Interviewer: The target is a DUF3870 domain-containing protein from a Bacillota bacterium, with this sequence: MPVGGRRVKTYYIVGDAQVASNNPIQQQYGAFFVGLEVNVHGHIIEASCNAILPLTRDFVRRLLVGRNINDIEEICADVDRYYHGSSQRTIIVALKDAHKKYSSKIASQREN

The starting antibody Fv, numbered sequentially along each chain, is: VH: EVQLVESGGGLVQPGGSLRLSCATSGYGFDLYPLHWMRQAPGKGLEWVAGIRPAFDETSYADSVKGRFTISVDKSKNTLYLQMNSLRAEDTAVYYCARLVLTEDSGELIYVIVWGQGTLVTVSS VL: DIQMTQSPSSLSASVGDRVTITCRASQDIKKKLNWYQQKPGKAPKLLIYYADNLLSGVPSRFSGSGSGTDYTLTISSLQPEDFATYYCQQEKGIRLTFGAGTKVEIK

Co-folded model of the target and the binder:
Amino acid sequence: MPVGGRRVKTYYIVGDAQVASNNPIQQQYGAFFVGLEVNVHGHIIEASCNAILPLTRDFVRRLLVGRNINDIEEICADVDRYYHGSSQRTIIVALKDAHKKYSSKIASQREN
Amino acid sequence: EVQLVESGGGLVQPGGSLRLSCATSGYGFDLYPLHWMRQAPGKGLEWVAGIRPAFDETSYADSVKGRFTISVDKSKNTLYLQMNSLRAEDTAVYYCARLVLTEDSGELIYVIVWGQGTLVTVSS
Amino acid sequence: DIQMTQSPSSLSASVGDRVTITCRASQDIKKKLNWYQQKPGKAPKLLIYYADNLLSGVPSRFSGSGSGTDYTLTISSLQPEDFATYYCQQEKGIRLTFGAGTKVEIK
């Protein structure tokens, strides 16, 4: 049962990273970003990124969905292990930025 | 509604082998972690093995490493546990379990859903 | 592996009593802790997820608390159907671990 189309409490965050000037993503979009739909606990419900190839976007999605952004070190280790494209380190930077945004903007709200 | 049905339990001699199956349904079988748990008679719950199906990333409890193999058949939505070199201390009810995305009180969450269990008895 | 130290191993209580069960993790599990109730011959039943969130349909007398390494399950007024064994279970990563369990018995 897909979760889209229901009114449930989730949040959208975007992690950004500067890409190298010779990277096709930089030439098309100016920056790399990963979009995450998360709940208040940091569970990743859906994920996407601005990689050029649909296969790459799906691979990144499958690597992230079902995980918790608070496990950022484990997630980044898996990117390092399984993603062998030129954007590997850029993806890692973007994910760490998303974790920072989750921590500062969303995680504090569940305390109240 | 996600359901998990274990099968393949039974009586086996020490040193023998047995393969457990877990038929399941529902969205996300190929994305979310799947697990085998067990409970020896009169004892507590013990995690046995887990797998992330997308990358066949497996992990095992030390007590079963090298003897048990967790695997999936994505085309059949079926989780397996191959148990080799069985010992008396492996006697237990074995449960399959999976992470399931669900709605609870207006929030999307992941919870672990358990099957009903299948008994494995290792005895001469 | 993350060790889960659950206490007490058993307790006797009367209907109406307040019951407290604790779990300590060997490292910070960031509230990725579940509480289960298990009755003989049955699969474990989830009560509390993410340390302090009561699953819909679970009676409000159950509550969870804690963060970091220390977690608590509380039953505010014990009922006859609450006599069971309770387990904590950490979910930090794919390698799950359980506390040894707490058997709650009628006094």

Designer: All the structures and binding effects here come from computation rather than measurement.

Interviewer: Does light-chain Y50N bring about stronger binding than the starting design has?

Designer: No, predicted binding weakens. Tyr50, in CDR-L2, lies against target His41 and Arg110 and hydrogen-bonds to the His41 backbone. The smaller asparagine trades all that for a hydrogen bond to target His43, and heavy-chain Glu107 also loses its bond to His41. The starting sequence remains the working design.

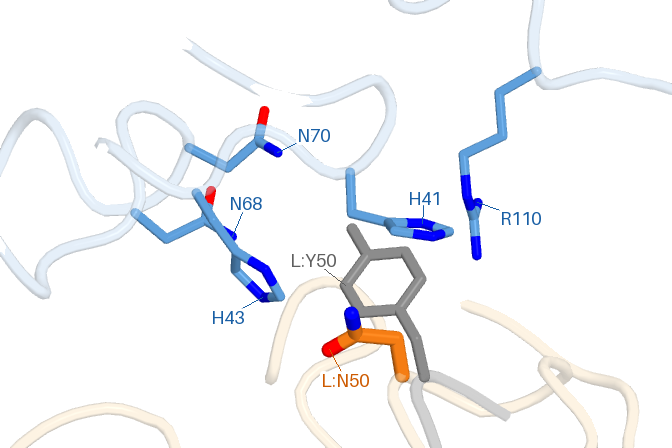
Light-chain Y50N near target His41, His43 and Arg110, with the old side chain gray, the new one orange and target residues blue. The close-ups each come from a single predicted structure, whose polar contacts are dashed; the discussion ignores those that don't recur across predictions.

Interviewer: Does the heavy-chain I109S + light-chain Y50D mutant gain or lose affinity?

Designer: It loses a great deal of predicted affinity. Ile109, in CDR-H3, only grazed target Asn39 and His43, while Tyr50 covered His41 and Arg110. Two large side chains become small and polar, but the model cannot place this mutant reliably, so I can't say which contacts fail or which mutation is responsible.

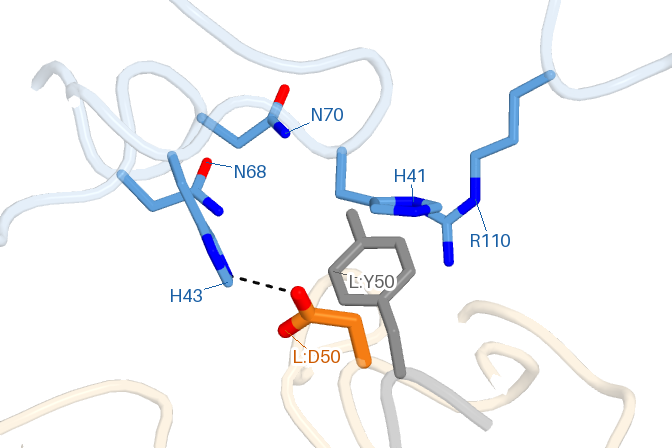
Light-chain Y50D with target His41, His43 and Arg110.

Interviewer: Is heavy-chain F55P + Y110F a weaker or stronger partner for the target?

Designer: Apparently neither, in the prediction. In CDR-H2, proline keeps Phe55's contacts with target Phe59 and Tyr82 but misses Leu63. In CDR-H3, phenylalanine lacks Tyr110's hydroxyl and loses the hydrogen bonds to the target backbone at Ile44 and Gly66, yet its ring still rests on His43, Ile45 and Gly66. New light-chain contacts with target Asn70 may offset some losses. Neither mutation is kept.

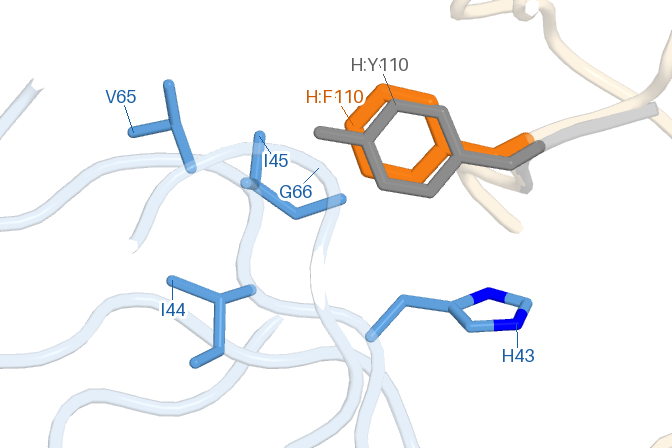
Heavy-chain Y110F with target His43, Ile44, Ile45 and Gly66.

Interviewer: Tell me whether heavy-chain Y27M + E103A leaves binding better or worse.

Designer: Neither; computed binding looks about equal, so the working design stands. In CDR-H1, methionine gives up Tyr27's hydrogen bond to target Arg61. In CDR-H3, Glu103 had a salt bridge to target Arg6 and touched Val8, whereas alanine meets Val3. Both polar links seem dispensable, perhaps because water competes well for such groups.

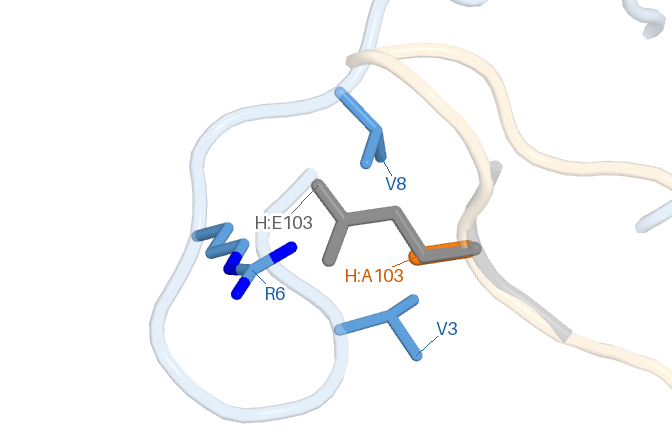
Heavy-chain E103A with target Val3, Arg6 and Val8.

Interviewer: Is light-chain K32S worse at binding than the working design?

Designer: No, it's predicted to be better, and it becomes the working design. Lys32, in CDR-L1, touched target Asn68 and formed a salt bridge with Asp71, while serine makes no lasting contact. The gains appear in the heavy chain, where Leu31 reaches target Val65, Arg52 pairs with Glu74, and Glu57 meets Tyr82. Removing the long lysine may let the antibody settle more favorably.

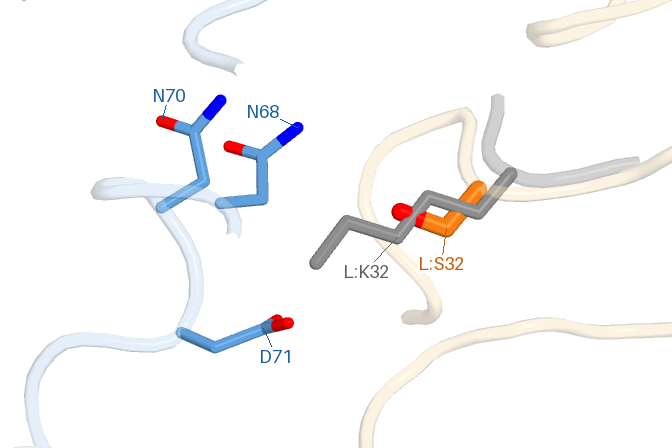
Light-chain K32S with target Asn68, Asn70 and Asp71.

Interviewer: Does heavy-chain L99P + E107I strengthen binding?

Designer: No; modelled binding matches the working design, which stays. Both positions are in CDR-H3. Proline loses Leu99's contact with target Gly66, and isoleucine replaces Glu107's hydrogen bond to target His41 with glancing contacts to Lys9, Val40 and His41. Heavy-chain Tyr110 also stops packing against target Ile44. None of these contacts looks essential.

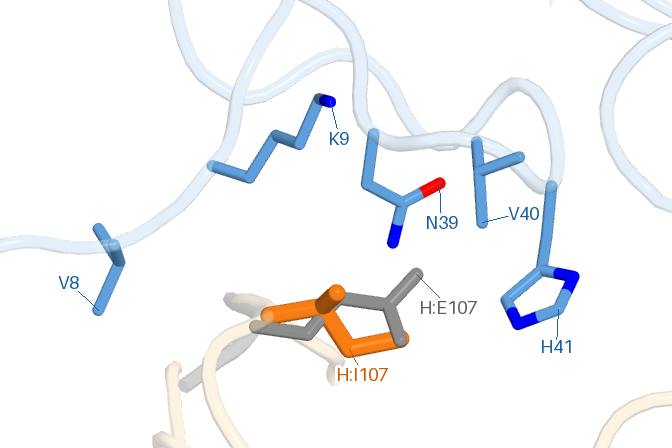
Heavy-chain E107I with target Lys9, Val40 and His41.

Interviewer: Explain whether light-chain Y50N + N53A gains or loses affinity.

Designer: It gains predicted affinity, and both mutations join the working design. Asn50 gives up tyrosine's contacts with target Arg110, Asn70 and the His41 backbone. It again hydrogen-bonds to His43, but now also stays against His41. Position 53, also in CDR-L2, only brushes His41 before and after. Light-chain Tyr49 and heavy-chain Ile109 and Tyr110 all gain contacts with these two target histidines, suggesting a closer fit. Since Y50N alone was unfavorable earlier, the difference could come from N53A, the Ser32 now present, or both.

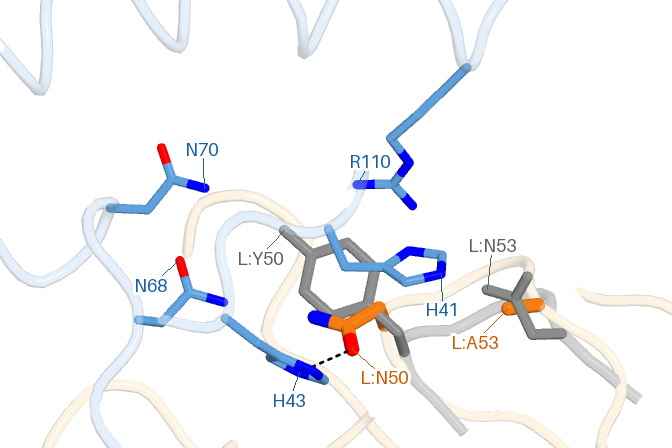
Light-chain Y50N + N53A with target His41, His43, Asn70 and Arg110.

Interviewer: Is the heavy-chain E107L mutant a weaker or stronger partner?

Designer: Neither, by the prediction, and it isn't kept. Leucine leans on target Lys9 instead of hydrogen-bonding to His41, and light-chain Ile94 loses a backbone hydrogen bond to target Glu74. Together with the earlier isoleucine, this suggests that position 107 accepts a hydrophobic side chain without profiting from it.

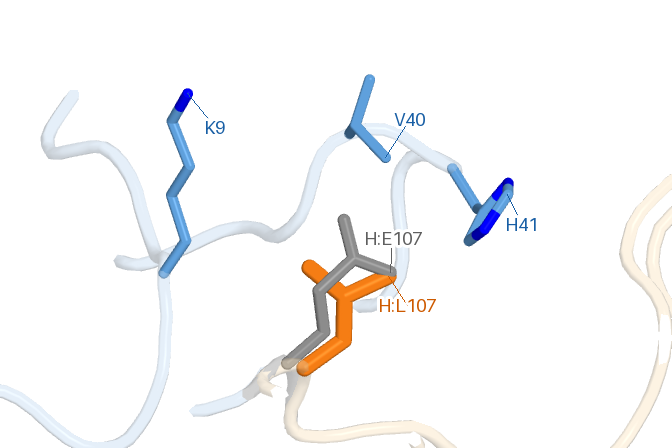
Heavy-chain E107L with target Lys9, Val40 and His41.

Interviewer: Does heavy-chain A54W + E57M leave binding better or worse than the working design?

Designer: Predicted binding is about equal, so neither CDR-H2 mutation goes forward. Tryptophan, for all its size, touches only target Arg62, as alanine did. Glu57 formed a salt bridge with target Arg81 and touched Tyr82, but sat near the like-charged Asp78. Methionine removes both attraction and repulsion and lies against Asp78 and Tyr82. Heavy-chain Tyr27 and Ile109 also lose contacts.

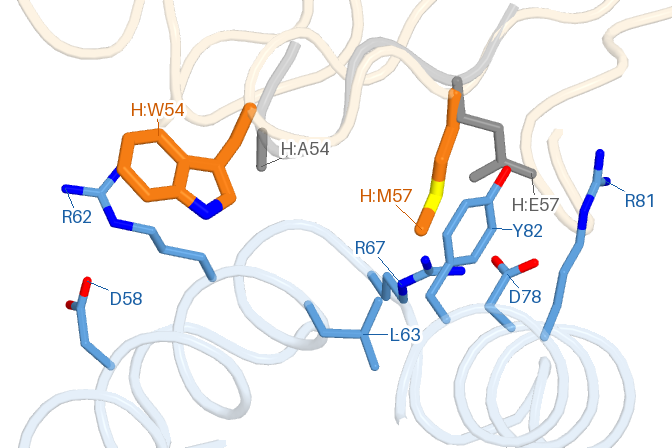
Heavy-chain A54W + E57M with target Arg62, Asp78, Arg81 and Tyr82.

Interviewer: Is heavy-chain Y110A worse at binding?

Designer: Yes, far worse in the prediction. Tyr110 spans the target's strand from His43 to Ile45 and the loop at Gly66, hydrogen-bonding to both. Alanine retains only a contact with His43, and heavy-chain Leu31, Leu99 and Glu107 lose contacts too. Because phenylalanine was tolerated in an earlier pair, I infer that the ring matters more than the hydroxyl.

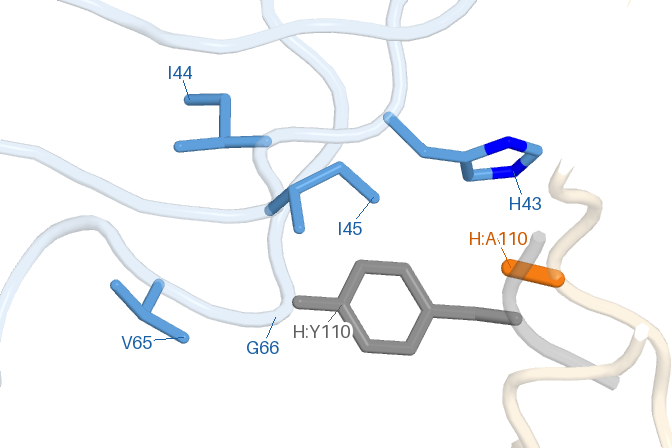
Heavy-chain Y110A with target His43, Ile44, Ile45 and Gly66.

Interviewer: Does heavy-chain L99H bring about stronger binding?

Designer: No, computed binding weakens sharply. Histidine loses Leu99's contact with target Gly66. Heavy-chain Tyr27, Leu31 and Glu57 also lose contacts, although light-chain Lys30 gains a hydrogen bond to the target's Asn70 backbone. Proline gave up Gly66 too, with no net cost in its pair, so that loss is an unlikely explanation. A polar ring at the base of CDR-H3 may instead disturb the neighboring loops.

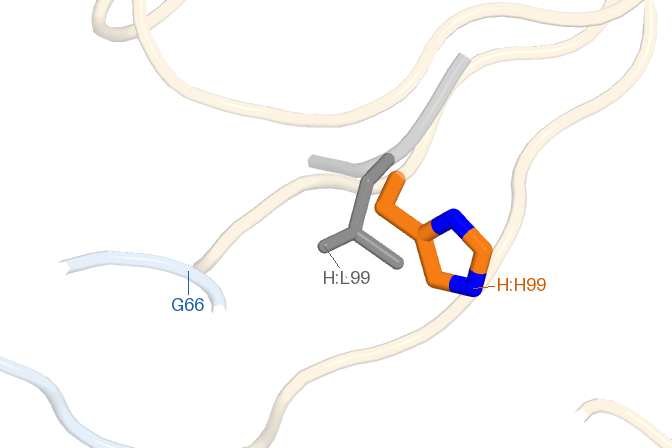
Heavy-chain L99H with target Gly66.

Interviewer: Does the heavy-chain E57V mutant gain or lose affinity?

Designer: Neither; affinity is predicted to be conserved, and the working design is unchanged. Valine keeps the contact with target Tyr82 while shedding both the Arg81 salt bridge and the repulsion from Asp78, which may roughly cancel. Light-chain Lys92 picks up a salt bridge to target Asp71.

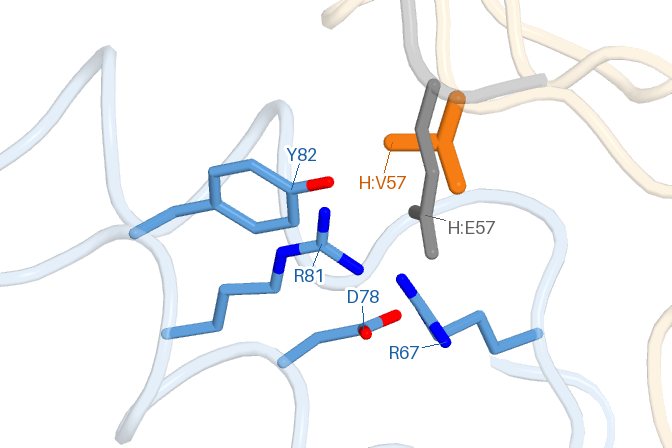
Heavy-chain E57V with target Asp78, Arg81 and Tyr82.

Interviewer: Is heavy-chain E57A a weaker or stronger partner?

Designer: Stronger, the prediction suggests, and it enters the working design. Alanine also drops both charge interactions and keeps target Tyr82. The light-chain Lys92 bridge to target Asp71 appears again, and heavy-chain Tyr27 now reaches target Met1. Valine and methionine removed the charge without a gain, so small size may be what helps, though the contacts hardly distinguish alanine from valine.

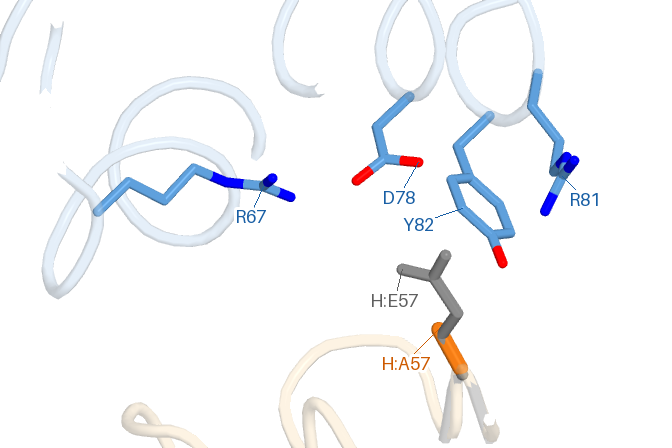
Heavy-chain E57A with target Asp78, Arg81 and Tyr82.

Interviewer: Tell me whether heavy-chain Y32L + I109T leaves binding better or worse.

Designer: Neither; modelled binding looks about equal, and the pair is left out. In CDR-H1, leucine keeps Tyr32's contact with target Val65 but not Gly66. Threonine's hydroxyl hydrogen-bonds to target Asn39 and His43, which Ile109 only skimmed. Other contacts shift both ways: light-chain Asn50 gains a bond to target His41, for example, while heavy-chain Leu99 leaves Gly66.

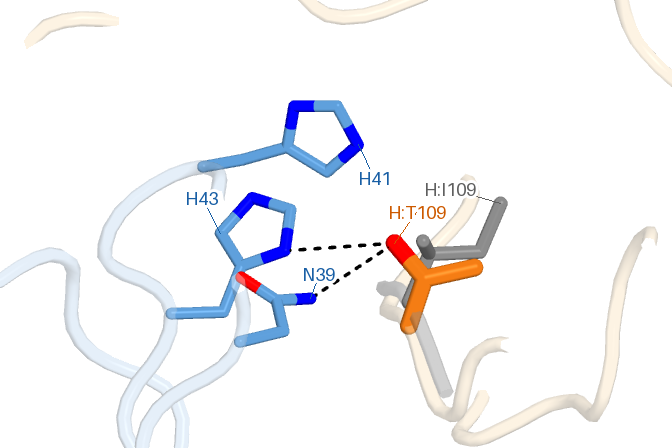
Heavy-chain I109T with target Asn39, His41 and His43.

Interviewer: Which design comes out best overall?

Designer: The one carrying light-chain K32S + Y50N + N53A and heavy-chain E57A. It is predicted to bind far better than the start, with a confidently modelled interface.

Its sequence is: VH: EVQLVESGGGLVQPGGSLRLSCATSGYGFDLYPLHWMRQAPGKGLEWVAGIRPAFDATSYADSVKGRFTISVDKSKNTLYLQMNSLRAEDTAVYYCARLVLTEDSGELIYVIVWGQGTLVTVSS VL: DIQMTQSPSSLSASVGDRVTITCRASQDIKKSLNWYQQKPGKAPKLLIYNADALLSGVPSRFSGSGSGTDYTLTISSLQPEDFATYYCQQEKGIRLTFGAGTKVEIK

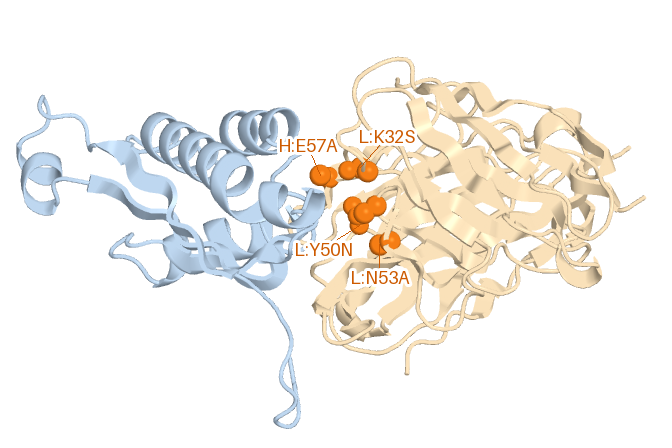
The whole final complex, with the target pale blue, the binder pale orange and side chains that differ from the start as orange spheres.

Interviewer: What does this target want from a binder?

Designer: The predictions favor an aromatic ring at heavy-chain 110, covering target His43 to Ile45 and Gly66, with leucine at heavy-chain 99 beside Gly66. Heavy-chain Leu101 and Leu108 also pack against target Ile45, and Gly106 makes a backbone bond to Lys9, though none of them was varied. Heavy-chain Phe55 supplies a nonpolar surface for the target's helical Phe59 and Leu63.

Around that core, they favor small, uncharged side chains: alanine at heavy-chain 57 against target Tyr82, serine at light-chain 32, and, with that serine present, light-chain Asn50 and Ala53 together by target His41 and His43. Heavy-chain 27, 103 and 107 appear tolerant.

They argue against alanine at heavy-chain 110, histidine at heavy-chain 99, light-chain Y50N alone in the starting design, and heavy-chain I109S combined with light-chain Y50D. A salt bridge is not reason enough to keep a residue here, since two of the predicted gains come from replacing residues that made one.